# Designing a minibinder against a Sphingomonas terminase

The target was a terminase from Sphingomonas sp. S-NIH.Pt15_0812, possibly just one domain of it. Every structure and outcome here was computed, with binding judged from the predicted interface and never measured.

Target sequence: MLAPITDAIDPHANRRFAREVRDAREVRDARERRWRLAQHGYYAAQAYREHCTHMLRAAEIVHWRFDLPEAAEAARAQLSLVKAIDRLMATPAPTIGALRLKQKLRKVDGGRDRWEQAIMRDEQSLTGKV

Starting design: MSELPKEVKEKIKEKEKKLREIVKKVTVEYYEISDEDVSVSVEIEAEKKGGKYDIRIDIEVKLKETGSSIRWEISFSVKEEEE

This is the structural model for those sequences.
């Protein structure tokens, strides 16, 4: 039996520990990847909403008429932006910078009360504050 | 409130109605829900400034099932309309 000198060191415990560290890194990396995807989704939706708003403004300046197709597209873009922000808020912030983005978005029209719980959870997780 | 010509006020009210209809239709289609589950309000404010109107459109969509409120604003200027 070779274990007496190394009784305090269990080879299975070492492998379990190494696997636990690797698993924790994988979980963290998955969270960061999900955040980046949600963040890029938000940026794309924001850019499209701004584009559609510009097109609607231009159409309204030239024409003050009813049934503008630009109005329908701008409405769809706004709904898509809010959905992208909902997904971003539902994604745990992996960093203080990510939390600051959520706090900035809290002030966007239509979102203040909607997202407060998600932001508070991240504040508690990242800073230890209640 | 600015003292807007009657014709301008009537155009604003008609625009509010049409925009409400457009936004509601889009919302119903986007979420695949019924008309009764969507409430849309549109408010258009206009201020006359030297031959132009500064326009602000405020839109709010309320979804009954989730209690969600979605709002946005659009602002621009248009020249006073000739006939």
């Amino acid at each position: 039996m070779l274990a007496p000198i190394t009784d305090a060191i269990d080879p299975h415990a070492n492998r379990r520990f190494a696997r636990e560290v690797r698993d924790a890194r994988e979980v963290r990396d998955a969270r960061e990847r999900r955040w980046r995807l949600a963040q890029h989704g938000y940026y794309a939706a924001q850019a499209y909403r701004e584009h559609c708003t510009h097109m609607l403004r231009a159409a309204e300046i030239v024409h003050w008429r009813f049934d503008l197709p630009e109005a329908a597209e701008a409405a769809r873009a706004q709904l898509s932006l809010v959905k992208a922000i909902d997904r971003l808020m539902a994604t745990p912030a992996p960093t203080i910078g990510a939390l600051r983005l959520k706090q900035k978005l809290r002030k966007v029209d239509g979102g203040r009360d909607r997202w407060e719980q998600a932001i508070m959870r991240d504040e508690q997780s990242l800073t230890g504050k209640v | 409130m600015s003292e807007l010509p009657k014709e301008v006020k009537e155009k604003i009210k008609e625009k509010e109605k049409k925009l409400r209809e457009i936004v509601k239709k889009v919302t119903v289609e986007y979420y695949e829900i019924s008309d009764e589950d969507v409430s849309v309000s549109v408010e258009i404010e206009a201020e006359k400034k030297g031959g132009k109107y500064d326009i602000r459109i405020d839109i709010e969509v309320k979804l009954k099932e989730t209690g969600s409120s979605i709002r946005w604003e659009i602002s621009f200027s248009v020249k006073e309309e000739e006939e």

The 83-residue binder met the target mainly through its first helix and third strand. At one end, binder Lys15 and Phe76 lay against the target's Glu60 and Trp64. In the middle, binder Ile22, Val26 and Trp72 covered a helical surface formed by target Ala71, Ala72 and Ala75. At the other end, binder Tyr30, Tyr31 and Ile70 gathered around target Leu79.

Each round changed the parent, meaning the best design so far. Changes always refer to the binder.

## Round 1: L19Y + I22R + R71T

In the binder's helix, Leu19 grazed target Ala71, while Ile22 rested on Ala71 and Ala72. On the third strand, Arg71 touched target Asp109 and hydrogen-bonded through its backbone to Gln78.

The variant came out far behind in the prediction, with no reliable pose. Bulky or charged side chains may fit poorly against the alanines, though no single change could be blamed.

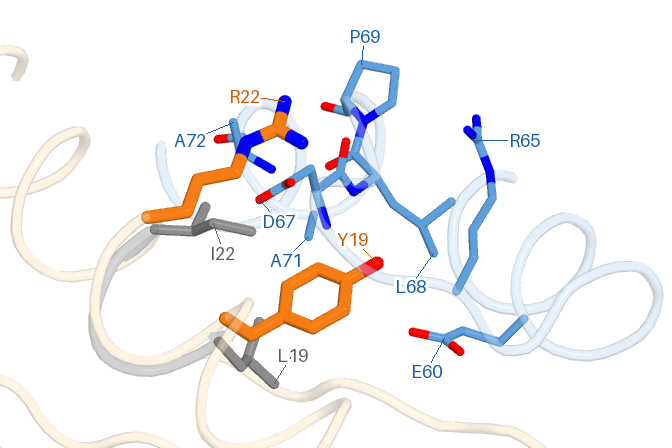
I22R and L19Y overlaid on the parent's pose near target Ala71 and Ala72, with old side chains gray, new ones orange and target residues blue. In every panel, a dashed line is a polar contact in that particular model; the description keeps to bonds found in a majority of the models.

## Round 2: K15I + V26S + I70V

Binder Lys15 formed a salt bridge with target Glu60, lay against Trp64 and hydrogen-bonded to the Arg65 backbone. Binder Val26 touched target Ala72, Ala75 and Arg76, and binder Ile70 touched target Leu79 and Val82.

The prediction put this combination far behind and could not place it confidently. Losing a charge pair while trimming nonpolar contacts may have been too much at once.

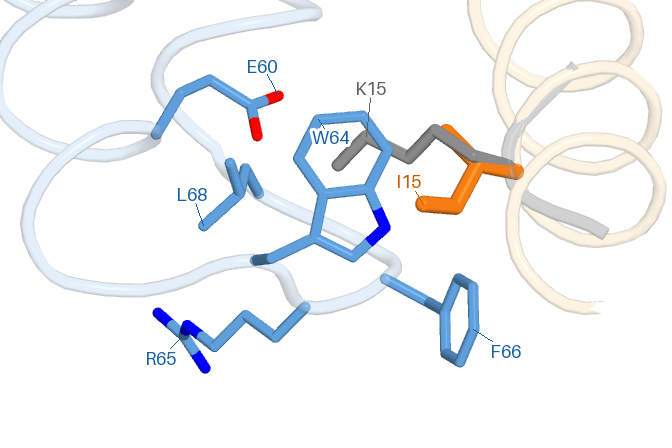
K15I overlaid on the parent's pose near target Glu60, Trp64 and Arg65.

## Round 3: K11R + I70D

The binder's helical Lys11 only brushed target Trp64, whereas its Ile70 sat against target Leu79 and Val82.

This pair fell far behind in the prediction. Binder Arg11 reached target Trp64, and Asp70 formed a salt bridge with target Arg112. However, binder Tyr30, Tyr31 and Ser68 lost their respective contacts with target Ser80, Leu79 and Arg114. A charge beside the nonpolar patch probably cost more than the salt bridge returned.

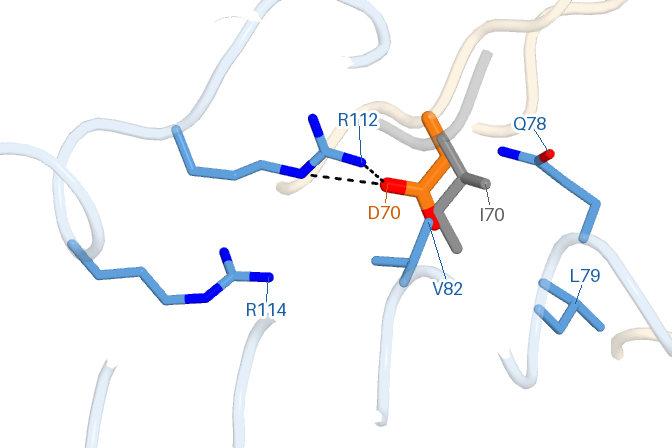
I70D with target Leu79, Val82 and Arg112.

## Round 4: Y30L + R71E + F76T

Binder Tyr30 leaned on target Leu79 and hydrogen-bonded to Ser80. Binder Arg71 contacted target Gln78 and Asp109, and binder Phe76 spanned target Arg57, Glu60, Ile61 and Trp64.

The result was far behind the parent in the prediction, without a dependable pose. Aromatic rings had gone from both ends of the interface, and binder Glu71 may also have repelled target Asp109.

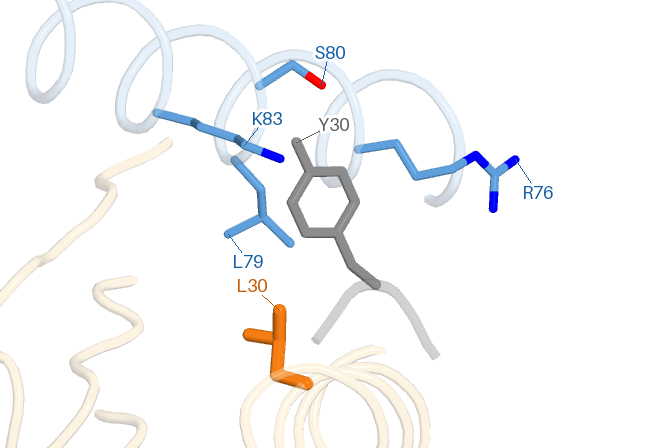
Y30L overlaid on the parent's pose near target Leu79 and Ser80.

## Round 5: K11L + V26A

Binder Lys11 lay at the fringe of target Trp64, and binder Val26 sat centrally against target Ala72, Ala75 and Arg76.

In the prediction the variant landed far behind, and its position was uncertain. Alanine may have been too small to fill the space opposite the target's own alanines, although K11L could have contributed.

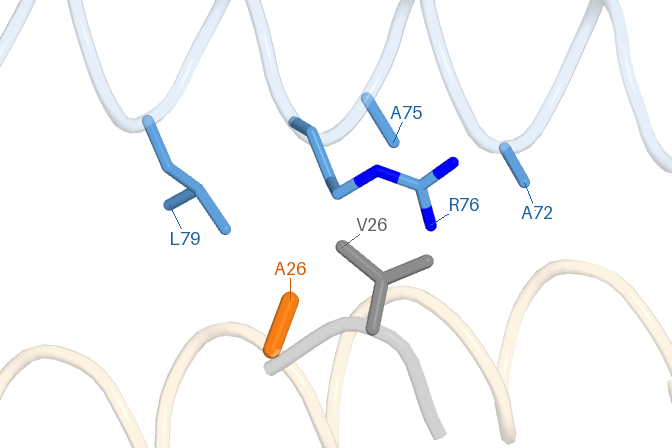
V26A with target Ala72, Ala75 and Arg76.

## Round 6: E14K + V26N + F76Y

Binder Glu14, in the helix, touched target Phe66. Binder Val26 covered target Ala72, Ala75 and Arg76, while binder Phe76 lay across target Arg57, Glu60, Ile61 and Trp64.

No trustworthy pose emerged, and the design came out far behind in the prediction. All the replacements of Val26 had now fared badly, suggesting a need for its branched nonpolar shape, but none was tested alone.

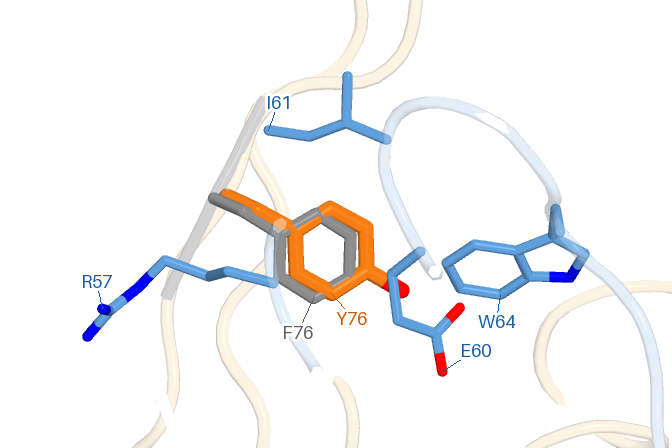
F76Y overlaid on the parent's pose near target Arg57, Glu60, Ile61 and Trp64.

## Round 7: Y30F + K79N

Binder Tyr30 touched target Leu79 and hydrogen-bonded to Ser80. Binder Lys79, on the third strand, had no lasting target contact.

This variant came out ahead in the prediction and became the parent. Binder Phe30 nestled against target Leu79, Ser80 and Lys83, while Asn79 stayed out of contact. Binder Arg71 lost its contacts with target Gln78 and Asp109. The ring perhaps settled better without its hydroxyl, though K79N may have shared the credit.

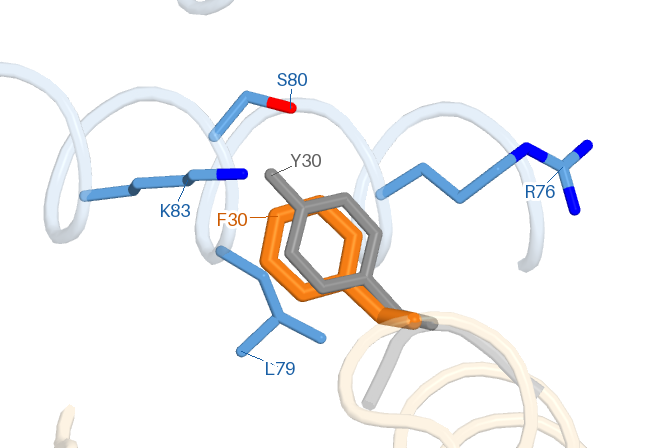
Y30F with target Leu79, Ser80 and Lys83.

## Round 8: K15T + F76N + V78I

In the new parent, binder Lys15 engaged target Glu60, Trp64, Arg65 and Phe66. On the binder's third strand, Phe76 touched target Arg57 and Glu60, and Val78 touched target Ile61.

The prediction placed the variant about level, so the parent stayed. Binder Thr15 kept only target Phe66, but Asn76 hydrogen-bonded to target Glu60 and Ile78 reached target Trp64 and Phe66. Binder Val8, Tyr53 and Ile55 also gained contacts with these rings, which may have offset the lost salt bridge.

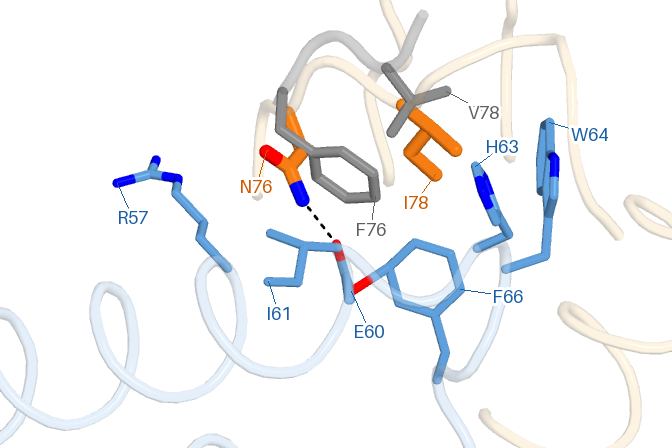
F76N and V78I with target Arg57, Glu60, Trp64 and Phe66.

## Round 9: L19Q + E83Q

Binder Leu19 made only glancing contact with target Ala71. Glu83, the binder's terminal residue, made no steady contact.

The pair finished far behind in the prediction and lacked a credible pose. Such sparse original contacts did not explain the drop.

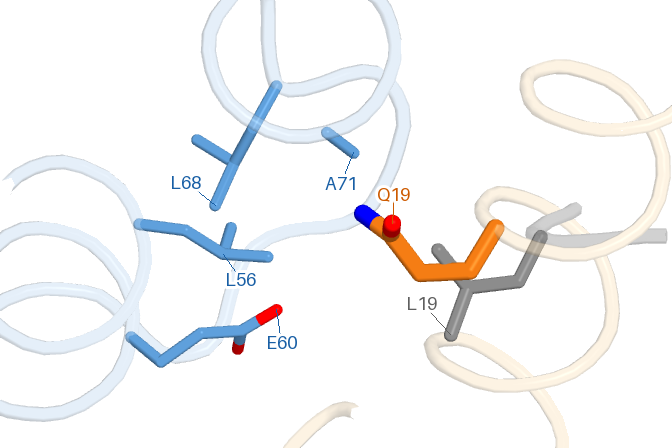
L19Q overlaid on the parent's pose near target Glu60 and Ala71.

## Round 10: K11F + F30Q

Binder Lys11 skimmed target Phe66, and binder Phe30 lay against target Leu79, Ser80 and Lys83.

These changes left the design far behind in the prediction. Binder Phe11 remained peripheral. Binder Gln30 still touched target Leu79 and gained hydrogen bonds with Ser80 and the Arg76 backbone, plus one from its own backbone to Lys83. These bonds apparently could not replace the ring, though K11F may also have hurt.

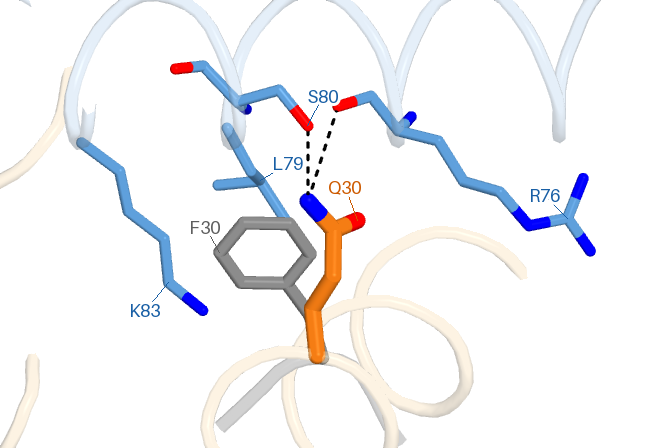
F30Q with target Arg76, Leu79, Ser80 and Lys83.

## Round 11: F30T + S77F

Binder Phe30 covered target Leu79, Ser80 and Lys83, while Ser77, on the binder's third strand, scarcely reached target Ile61.

Again the prediction put the variant far behind. Binder Thr30 touched target Leu79 and Lys83, with a backbone hydrogen bond to the latter, but lost Ser80. Binder Phe77 remained marginal, so the missing ring at position 30 was the likelier cause.

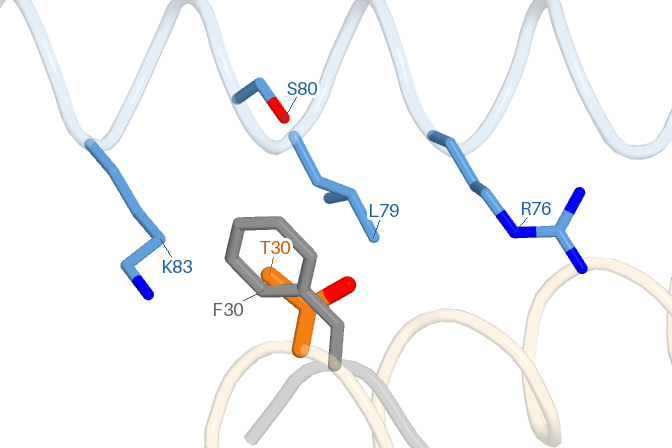
F30T with target Leu79, Ser80 and Lys83.

## Round 12: K15W + W72R + S75W

Binder Lys15 bridged target Glu60 and the Trp64 to Phe66 loop. On the binder's third strand, Trp72 rested on target Ala75 and Gln78, and the Ser75 backbone hydrogen-bonded to target Arg57.

The design came out far behind in the prediction and could not be positioned reliably. Plausible causes included crowding by the new tryptophans and a charge replacing the ring over target Ala75.

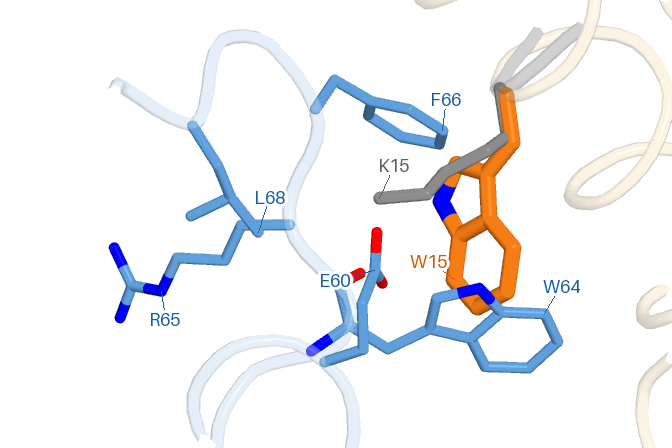
K15W overlaid on the parent's pose near target Glu60, Trp64 and Phe66.

## Round 13: L19Q + T27A + E29D

These changes all lay in the binder's helix. Leu19 grazed target Ala71, Thr27 touched target Leu79, and Glu29 had no steady partner.

The combination moved ahead in the prediction and became the parent. Binder Gln19 hydrogen-bonded to target Glu60, and Asp29 made no lasting contact. Binder Ala27 drew back from target Leu79, while binder Trp72 now reached it, perhaps using the freed space. L19Q had also appeared in round 9, so its value seemed to depend on the accompanying changes.

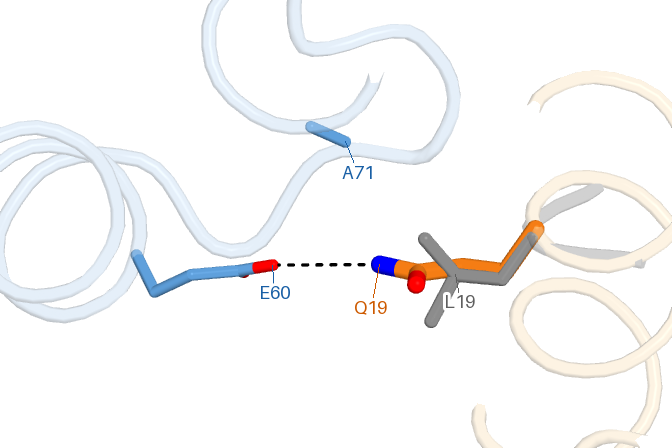
L19Q with target Glu60 and Ala71.

## Round 14: D35E + S77Y

Asp35, in a binder loop, had no steady contact, and binder Ser77 just brushed target Ile61.

The variant drew roughly even in the prediction and was not kept. Neither new side chain engaged the target further, and binder Gln19 lost its bond to target Glu60. Tolerance of a ring at position 77 pointed further toward F30T as the problem in round 11.

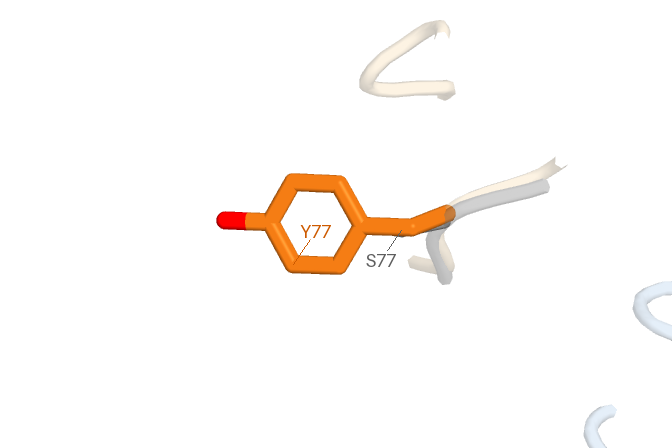
S77Y, with no target residue close enough to be drawn.

## Round 15: V8A + S68N + I70N

The binder's helical Val8 had no steady contact. On its third strand, Ser68 barely reached target Arg114, and Ile70 touched target Leu79 and Val82.

Neither ahead nor behind in the prediction, this variant left the parent in place. Binder Asn68 hydrogen-bonded to target Arg114, and Asn70 bonded to target Gln78 while still touching Leu79 and Val82. Binder Asp29 gained a salt bridge with target Arg76, but binder Glu14 and Lys18 lost target Phe66. Neutral asparagine seemed to suit position 70 better than aspartate had.

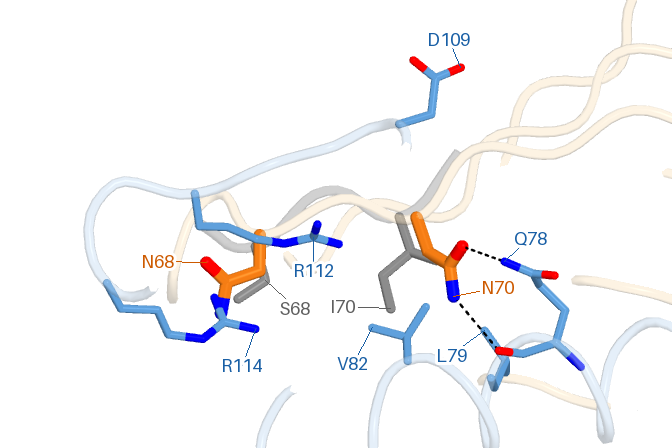
I70N and S68N with target Gln78, Leu79, Val82 and Arg114.

## Round 16: K15E + K18N + A27L

Binder Lys15 paired with target Glu60 and lay along the Trp64 to Phe66 loop. In the same binder helix, Lys18 touched target Phe66 and Ala27 grazed target Leu79.

The prediction left this design far behind, with no convincing pose. Binder Glu15 may have repelled target Glu60, and Leu27 may have crowded the space around target Leu79.

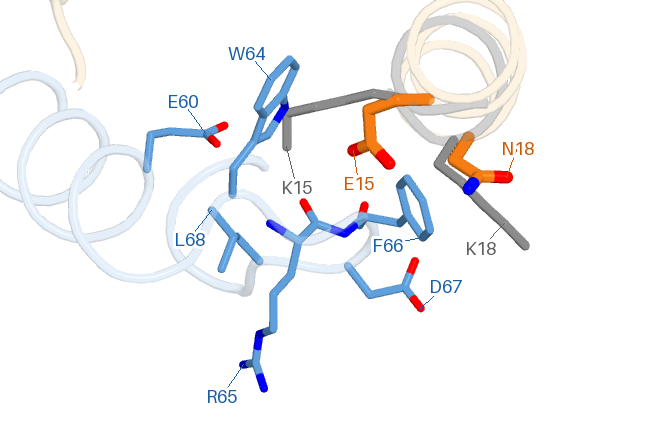
K15E and K18N overlaid on the parent's pose near target Glu60 and Phe66.

## What this target wants from a binder

The best design came from round 13 and carried L19Q + T27A + E29D + Y30F + K79N. It came out ahead of the start in the prediction, with a confidently modelled interface.

Final design: MSELPKEVKEKIKEKEKKQREIVKKVAVDFYEISDEDVSVSVEIEAEKKGGKYDIRIDIEVKLKETGSSIRWEISFSVNEEEE

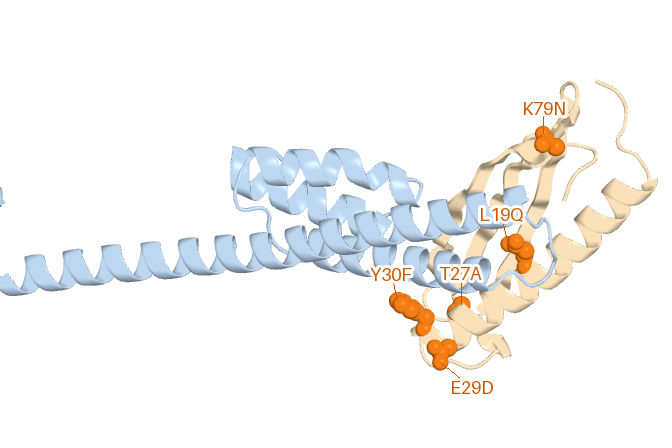
The final complex, with the target pale blue, the binder pale orange and side chains that differ from the start as orange spheres.

The predictions favored nonpolar cover along the target helix from Ala71 to Lys83. On the binder, that meant Ile22 and Val26 against the alanines, Trp72 over Ala75 and Leu79, and an aromatic ring at position 30, preferably phenylalanine. Binder position 70 accepted isoleucine or, alongside other changes, asparagine.

Around target Glu60 and the Trp64 to Phe66 loop, the favored design used binder Lys15 for a salt bridge, Gln19 for a hydrogen bond and Phe76 for packing. This end could be rearranged, since K15T + F76N + V78I held level.

The predictions disfavored designs that replaced binder Val26, removed the ring at position 30, or put aspartate at 70 or glutamate at 15. Every variant altering binder Lys11 also fell behind, despite its slight contacts. Because changes always came in groups, these preferences remain inferences, but extra hydrogen bonds and salt bridges were not enough by themselves to improve predicted binding.